Researcher: The target is a bacterial antibiotic biosynthesis monooxygenase, with this sequence: MHEGKVHVVALFVAAPGKENELAELLESLVEPTRREAGCIRYDLLRGLPGEAGDFAFVEEWENEATLDAHSRSAHLQAVIPKVVPLLGAPANVARYRQIR

The starting antibody Fv, with heavy (HC) and light (LC) chains each numbered sequentially, is: VH: EVQLVESGGGLVQPGGSLRLSCAASGFTVRTHDMNWVRQAPGKGLEWVANIFTFINMKYYVDSVRGRFTISRDNAKNSLYLQMNSLRAEDTAVYYCARADEDRDSSGGLYFDYWGQGTLVTVSS VL: DIQMTQSPSTLSASVGDRVTITCRASQSIDDDLAWYQQKPRKAPKLLIYKASTLQSGVPSRFSGSGSGTEFTLTISSLQPDDFATYYCQQTFLVLSTFGGGTKVEIK

Backbone model:
Amino acid sequence: MHEGKVHVVALFVAAPGKENELAELLESLVEPTRREAGCIRYDLLRGLPGEAGDFAFVEEWENEATLDAHSRSAHLQAVIPKVVPLLGAPANVARYRQIR
Amino acid sequence: EVQLVESGGGLVQPGGSLRLSCAASGFTVRTHDMNWVRQAPGKGLEWVANIFTFINMKYYVDSVRGRFTISRDNAKNSLYLQMNSLRAEDTAVYYCARADEDRDSSGGLYFDYWGQGTLVTVSS
Amino acid sequence: DIQMTQSPSTLSASVGDRVTITCRASQSIDDDLAWYQQKPRKAPKLLIYKASTLQSGVPSRFSGSGSGTEFTLTISSLQPDDFATYYCQQTFLVLSTFGGGTKVEIK
């Protein structure tokens, strides 16, 4: 029952002093994205003390087409330019298939 | 001194392909968001494509999506635009543009340095 | 997509005139607007970003104002070097769009 579904893990590191501003922008994506067709899961996580990443999204999408539509959504497009200057390192965004 | 130099423009038939290059100097393309903007003869500016370095994403204007591919070569400090299935309406001067890296502004979308442009003519 | 409507399309003015160019967005873009100057056969030059912030090296006679859907570029006293075409650009969405341009010509 996992065929066609796409999982995403996105990892973010904030620039020094930009952690709260980044958190607010990333949080603003949660409810609009959960309302998108084909969004099964869209969770924002905060890294625990001592971990390399500050924030993560864990996502699940019905298929590649719904993930592509998300990448072009108005709410994501409005946030990307504001997030970019807050990053302390390139975001790590990777797609997965579930195997168990 | 920041410079961007486009090349690879020319005359091509409809349905043909062309690869534009943008050689950068005075900065590293890996550290900036890079864009292509075009201007049809006698017309206004149209944003075409970008590559977001810090999000590792690429975006295209709808009229070229699926036909054009933006890429970069960090070793050659260059940006490319592969243009396939060209149409008459793709005729334009194509500019390479660098986004300002000011972290207190809208990153990746306003362009502090531009190349001189290279002309692409798509004609039968 | 966000459409940017720029007016007037052409403007005739004399040196010393106060010039105002208007840009209207089809939806709110907050202050995410840039202005560019373009002279014939040359690439555009960034003048203003974030609606009102002057780019380094741009003369203080240029100013920008507005937010939401209505924006203006003002040249307080037009100089010979200012005869050019001006474009606004929304920088609110990744799929960025430009206005149609305003050509400022010598009267």

Modeller: All structures and binding effects here are computed predictions, not measurements.

Researcher: What does the first trial, HC F52->N in CDR-H2, do?

Modeller: It is predicted to impair binding, so the starting design remains the current lead. HC F52 rests against I80 and V84 on a target helix, whereas asparagine only grazes them. HC I55 also loses contact with V84. A small polar side chain probably covers this hydrophobic patch poorly.

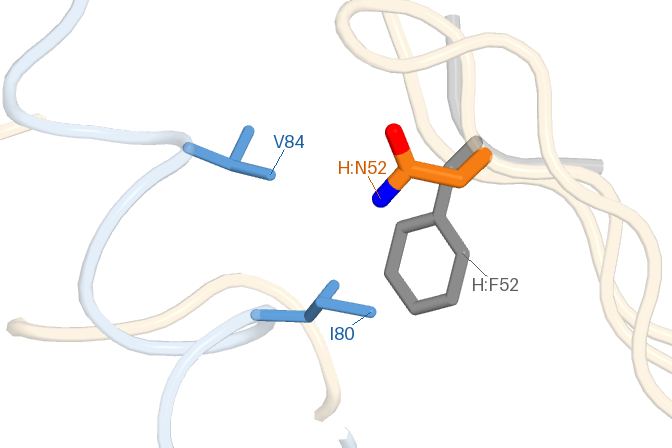
HC F52->N beside target I80 and V84, with the old side chain gray, the new one orange and target residues blue. Dashes in these pictures mark polar contacts in a single prediction; the text goes by what most predictions agree on, which may be fewer bonds.

Researcher: And HC Y59->W, in the same loop?

Modeller: Predicted binding is essentially unchanged, and tyrosine stays. Both rings hydrogen bond to the backbone of target S71 and lie against I80, though tryptophan packs less against S71. New contacts from HC I55 and N56 bring no clear benefit.

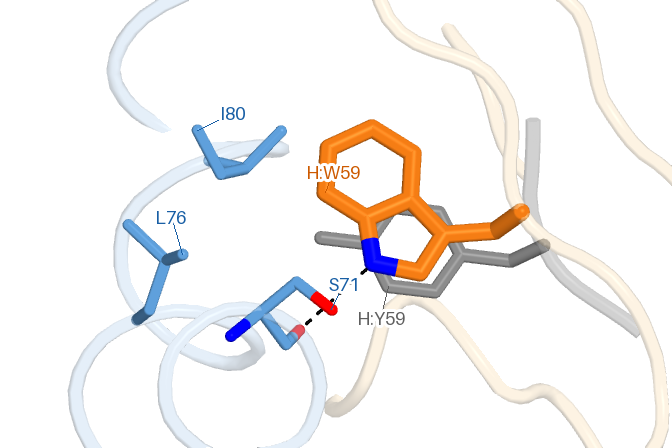
HC Y59->W with target S71, L76 and I80.

Researcher: What about HC R103->Y in CDR-H3?

Modeller: It makes little predicted difference and is not kept. The arginine only brushes target P85 and L86, and tyrosine finds no lasting contact, so little seems to be at stake in this pose.

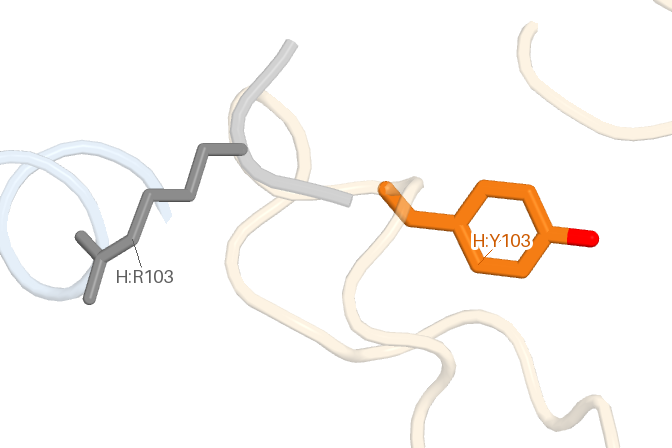
HC R103->Y, with the old binder overlaid on the new pose and no target residue near enough to draw.

Researcher: How does LC V94->A in CDR-L3 fare?

Modeller: This substitution is expected to reduce affinity sharply, so valine stays. LC V94 hydrogen bonds through its backbone to target Q77 and nestles against Q77, I80 and P81. The alanine variant has no reliable pose. Alanine retains the backbone groups, which suggests that valine's branched side chain helps seat the loop.

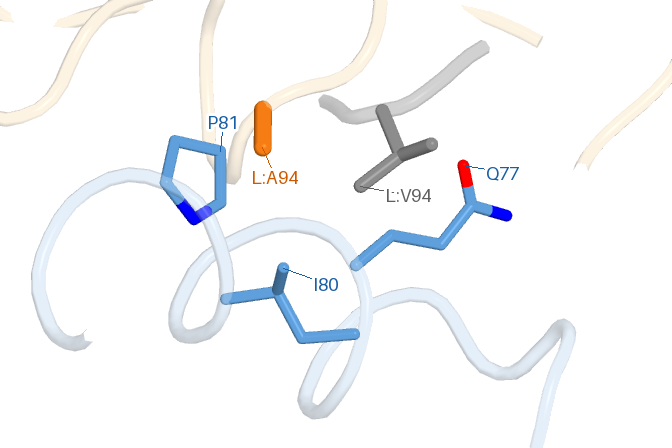
LC V94->A overlaid on the earlier design's pose, with target Q77, I80 and P81.

Researcher: Next door, what happens with LC L95->I?

Modeller: Predicted binding is about the same, and the current lead stands. Like leucine, isoleucine leans on target Q77 and hydrogen bonds to it through the backbone, which needs no particular side chain.

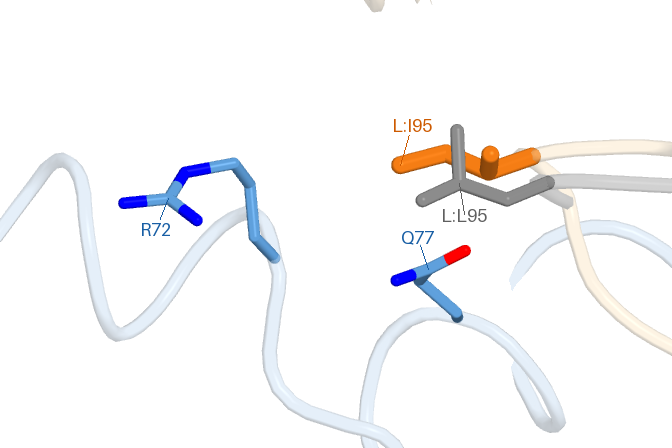
LC L95->I near target R72 and Q77.

Researcher: And LC L95->V?

Modeller: Again there is no clear change in predicted binding, so leucine stays. The shorter valine preserves the same interactions with target Q77, while HC F54 picks up A89. The exact hydrophobic shape here appears to matter little.

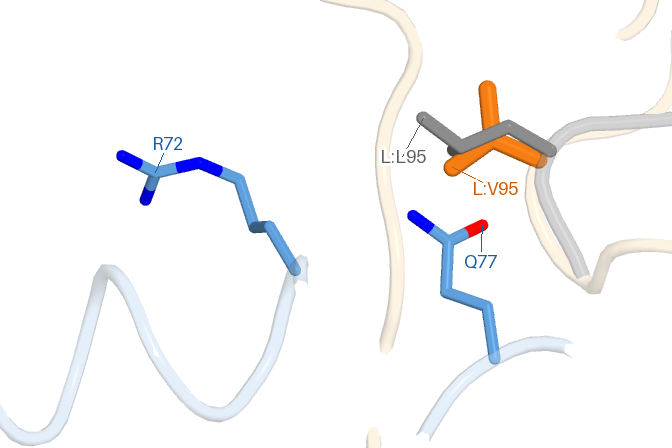
LC L95->V alongside target R72 and Q77.

Researcher: What does LC T91->R do in that loop?

Modeller: It leaves predicted binding much as it is and is set aside. Threonine has no consistent target contact, and arginine just skims P81, with no salt bridge for its charge.

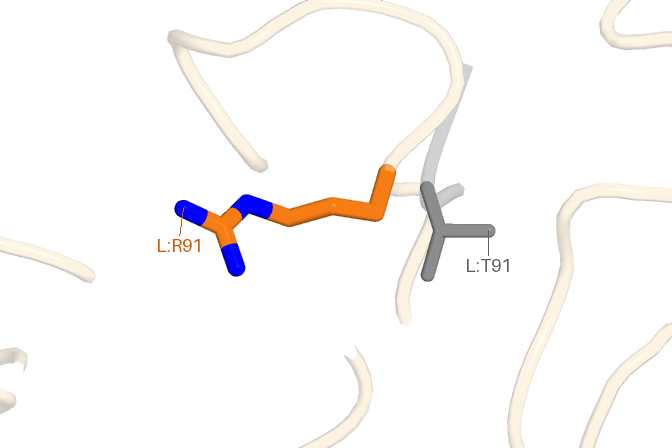
LC T91->R, with no target residue close enough to show.

Researcher: What about HC Y59->S?

Modeller: The variant is predicted to bind worse and is dropped. Serine loses tyrosine's hydrogen bond to the target S71 backbone and its packing against S71 and I80. LC L93 also lets go of A74. Serine has a hydroxyl too, but presumably lacks the reach.

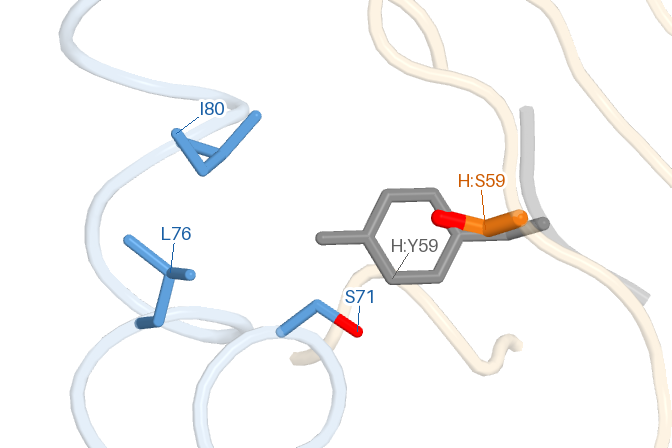
HC Y59->S with target S71, L76 and I80.

Researcher: How does HC S106->G in CDR-H3 turn out?

Modeller: Predicted binding is improved, and this becomes the current lead. Serine makes no stable contact and glycine only approaches the edge of target K82, so the contacts do not explain the gain. Glycine may let the loop bend more comfortably.

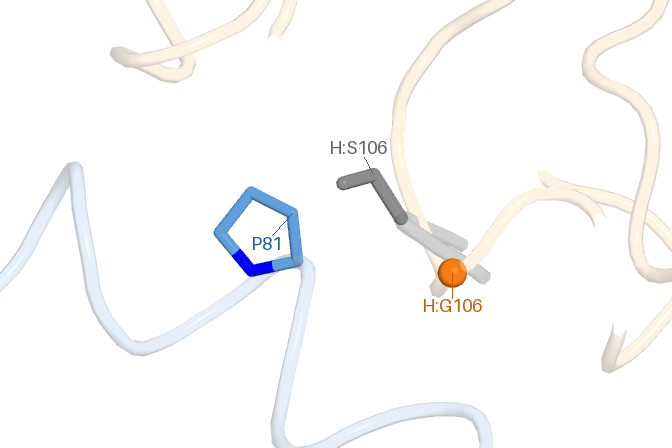
HC S106->G near target P81.

Researcher: What follows from HC I55->Q in CDR-H2?

Modeller: Predicted binding is much weaker, so isoleucine stays. It sits against target V84 and L87, while the glutamine variant cannot be placed with confidence. A polar amide is probably costly to bury among these hydrophobic residues.

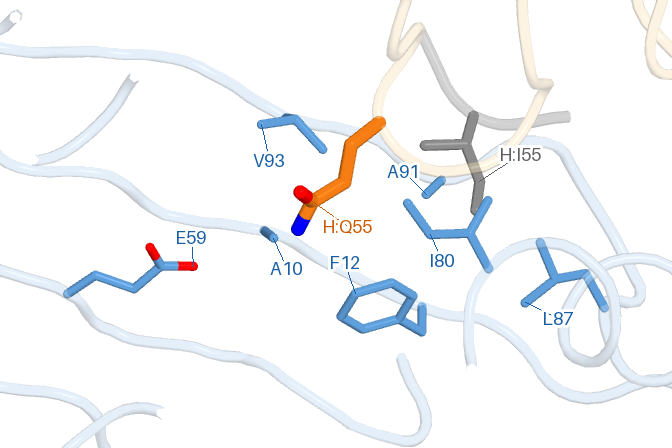
HC I55->Q among target A10, F12, E59, I80, L87, A91 and V93.

Researcher: And LC F92->H in CDR-L3?

Modeller: Expected affinity hardly moves, and the substitution is not adopted. Phenylalanine lies against target A78, while histidine makes only glancing contact with Q77 and A78. That packing apparently contributes little.

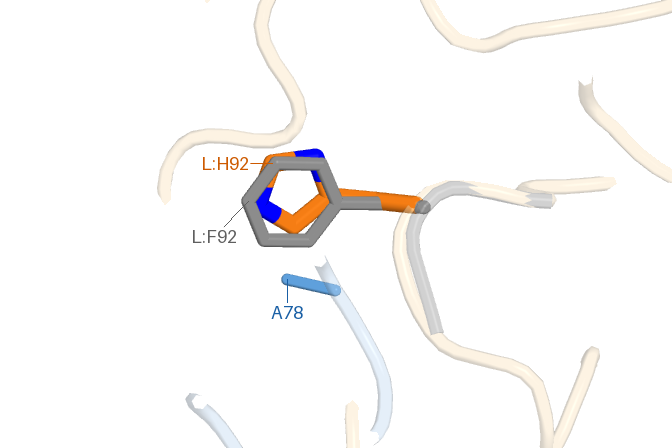
LC F92->H beside target A78.

Researcher: What does LC L95->Q do?

Modeller: It is expected to enhance affinity and joins HC S106->G in the current lead. Glutamine keeps the backbone hydrogen bond and packing with target Q77, and HC Y59 now meets Q77 too. However, HC D62 loses its salt bridge to R72, and LC V94 loses a hydrogen bond to Q77. These mixed shifts leave the cause uncertain, though an amide may suit polar Q77 better than leucine, isoleucine or valine does.

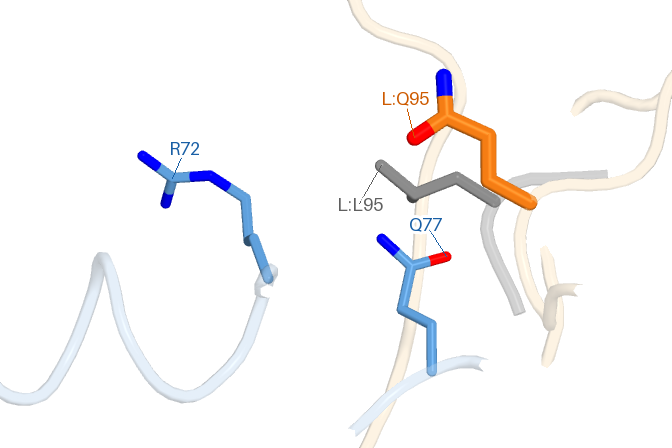
LC L95->Q with target R72 and Q77.

Researcher: How about HC Y59->K?

Modeller: That is predicted to impair binding severely, and tyrosine is retained. Here the tyrosine bonds to the target S71 backbone and covers Q77 and I80, whereas lysine yields no dependable pose. Given the tryptophan and serine results, the site seems to need a large ring that can donate a hydrogen bond. Lysine's charge may also be unwelcome near target R72.

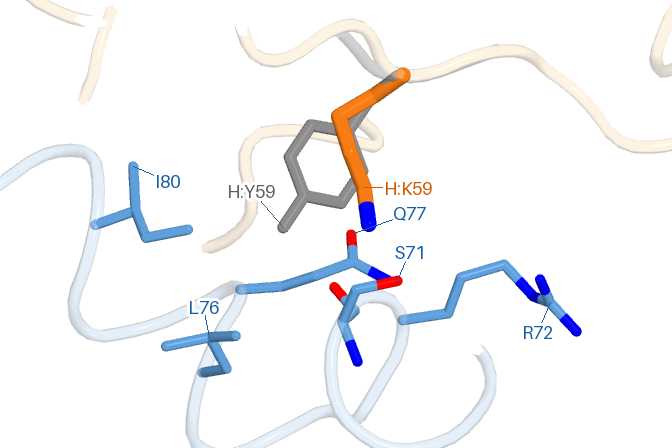
HC Y59->K overlaid on the earlier design's pose, with target S71, R72, L76, Q77 and I80.

Researcher: What happens with HC I55->F?

Modeller: The variant is predicted to bind far worse and is discarded. In the current lead, isoleucine contacts target A91, while phenylalanine meets V93 instead. HC F54 gains packing against F12, I80 and A91 but loses its backbone hydrogen bond with A91, and HC R103 loses one to the L87 backbone. The bulky ring may push the loop out of register. Together with glutamine, this suggests that both shape and hydrophobicity matter.

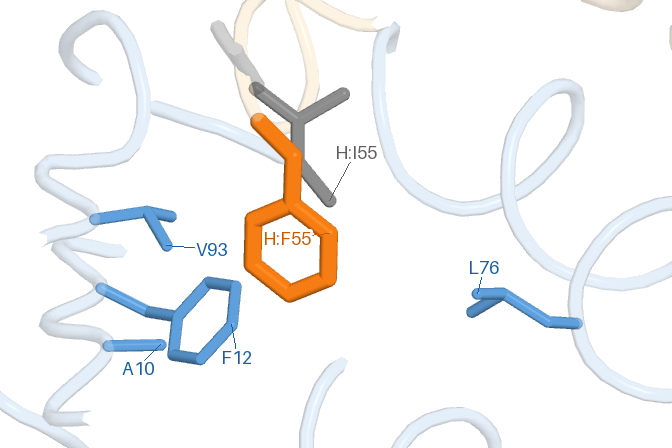
HC I55->F with target A10, F12, L76 and V93, the old binder overlaid on the new pose.

Researcher: And HC F52->Y?

Modeller: Predicted binding is reduced, so phenylalanine stays. Tyrosine still covers target I80 and V84, and neighbouring binder residues gain packing, but LC D32 loses its salt bridge with K82. As with asparagine, a polar group may be poorly accommodated here, although the local contacts show no obvious fault.

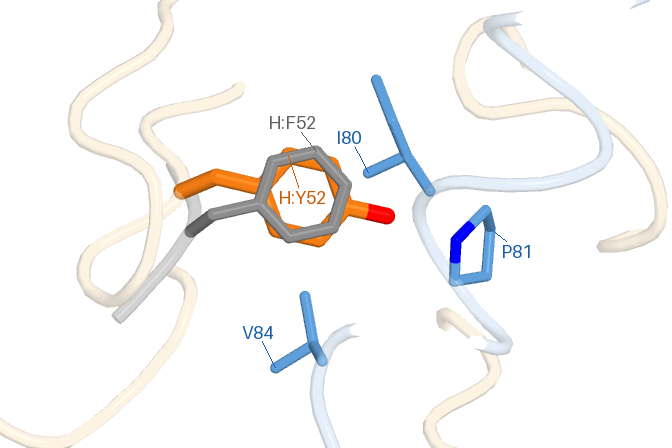
HC F52->Y with target I80, P81 and V84.

Researcher: What about HC F54->M, also in CDR-H2?

Modeller: This is predicted to improve binding and is carried into the current lead. Methionine keeps phenylalanine's contacts with target L87 and P90 and the backbone hydrogen bond with A91, while adding V84 and A89. HC N56 also settles against N92. A flexible hydrophobic chain probably follows this target loop more closely than a rigid ring.

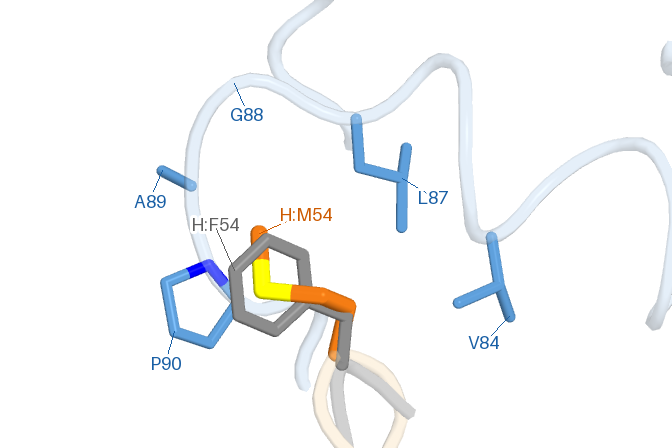
HC F54->M with target V84, L87, G88, A89 and P90.

Researcher: How does HC E101->L in CDR-H3 compare?

Modeller: Predicted binding is effectively unchanged, and glutamate stays. It has no persistent target contact, whereas leucine reaches P81, V84 and P85. The chemistry looks suitable, yet the extra packing brings no clear gain, for reasons the contacts do not reveal.

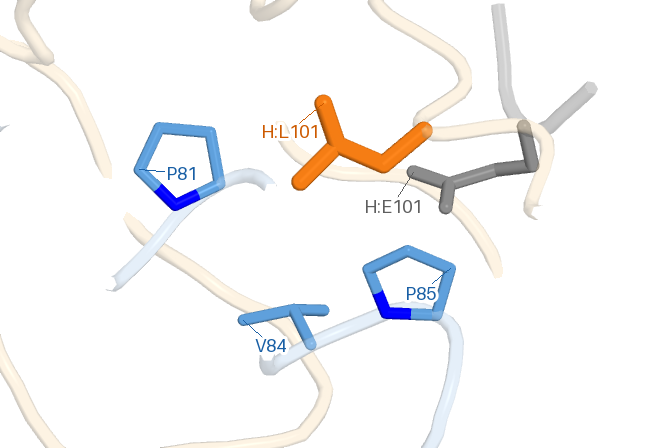
HC E101->L beside target P81, V84 and P85.

Researcher: What does HC D33->V in CDR-H1 do?

Modeller: It is expected to reduce affinity, so the current lead holds. Aspartate lightly touches target V84, and valine makes no regular contact. HC I55 shifts from V93 toward I80 and V84, and HC N56 loses its hydrogen bond and packing with N92. The aspartate may therefore help indirectly, by positioning CDR-H2.

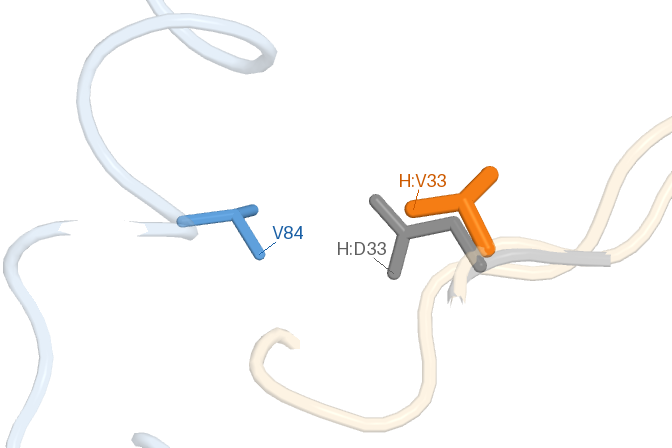
HC D33->V near target V84.

Researcher: Which design comes out best overall?

Modeller: The one combining HC S106->G, LC L95->Q and HC F54->M. It is predicted to bind far better than the start, with a confidently modelled interface.

Its sequence is: VH: EVQLVESGGGLVQPGGSLRLSCAASGFTVRTHDMNWVRQAPGKGLEWVANIFTMINMKYYVDSVRGRFTISRDNAKNSLYLQMNSLRAEDTAVYYCARADEDRDSGGGLYFDYWGQGTLVTVSS VL: DIQMTQSPSTLSASVGDRVTITCRASQSIDDDLAWYQQKPRKAPKLLIYKASTLQSGVPSRFSGSGSGTEFTLTISSLQPDDFATYYCQQTFLVQSTFGGGTKVEIK

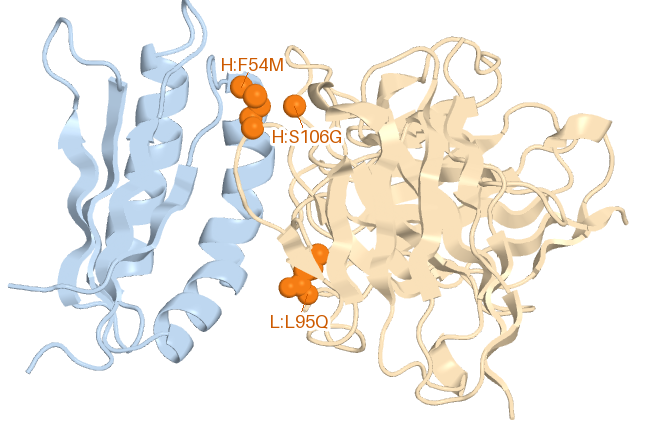
The final complex, with the target pale blue, the binder pale orange and side chains that differ from the start as orange spheres.

Researcher: What does this target want from a binder?

Modeller: The predictions favor well-fitted hydrophobic side chains over the target's I80 and V84 and the stretch from L87 to V93. That means phenylalanine at HC 52, flexible methionine at HC 54 and isoleucine at HC 55. Hydrogen bonds secure this edge, from the HC M54 backbone to target A91 and from HC N56 to N92 and V93.

Around target S71 and Q77, they favor tyrosine or tryptophan at HC 59, valine at LC 94, and glutamine at LC 95, which in the final model adds a side-chain hydrogen bond to Q77. Glycine at HC 106 and aspartate at HC 33 are also preferred, despite little direct contact.

They argue against polar groups at HC 52, glutamine or a bulky ring at HC 55, serine or lysine at HC 59, and trimming LC V94. Extra contacts alone are not enough, and the favored designs preserve the backbone hydrogen bonds with target Q77 and A91.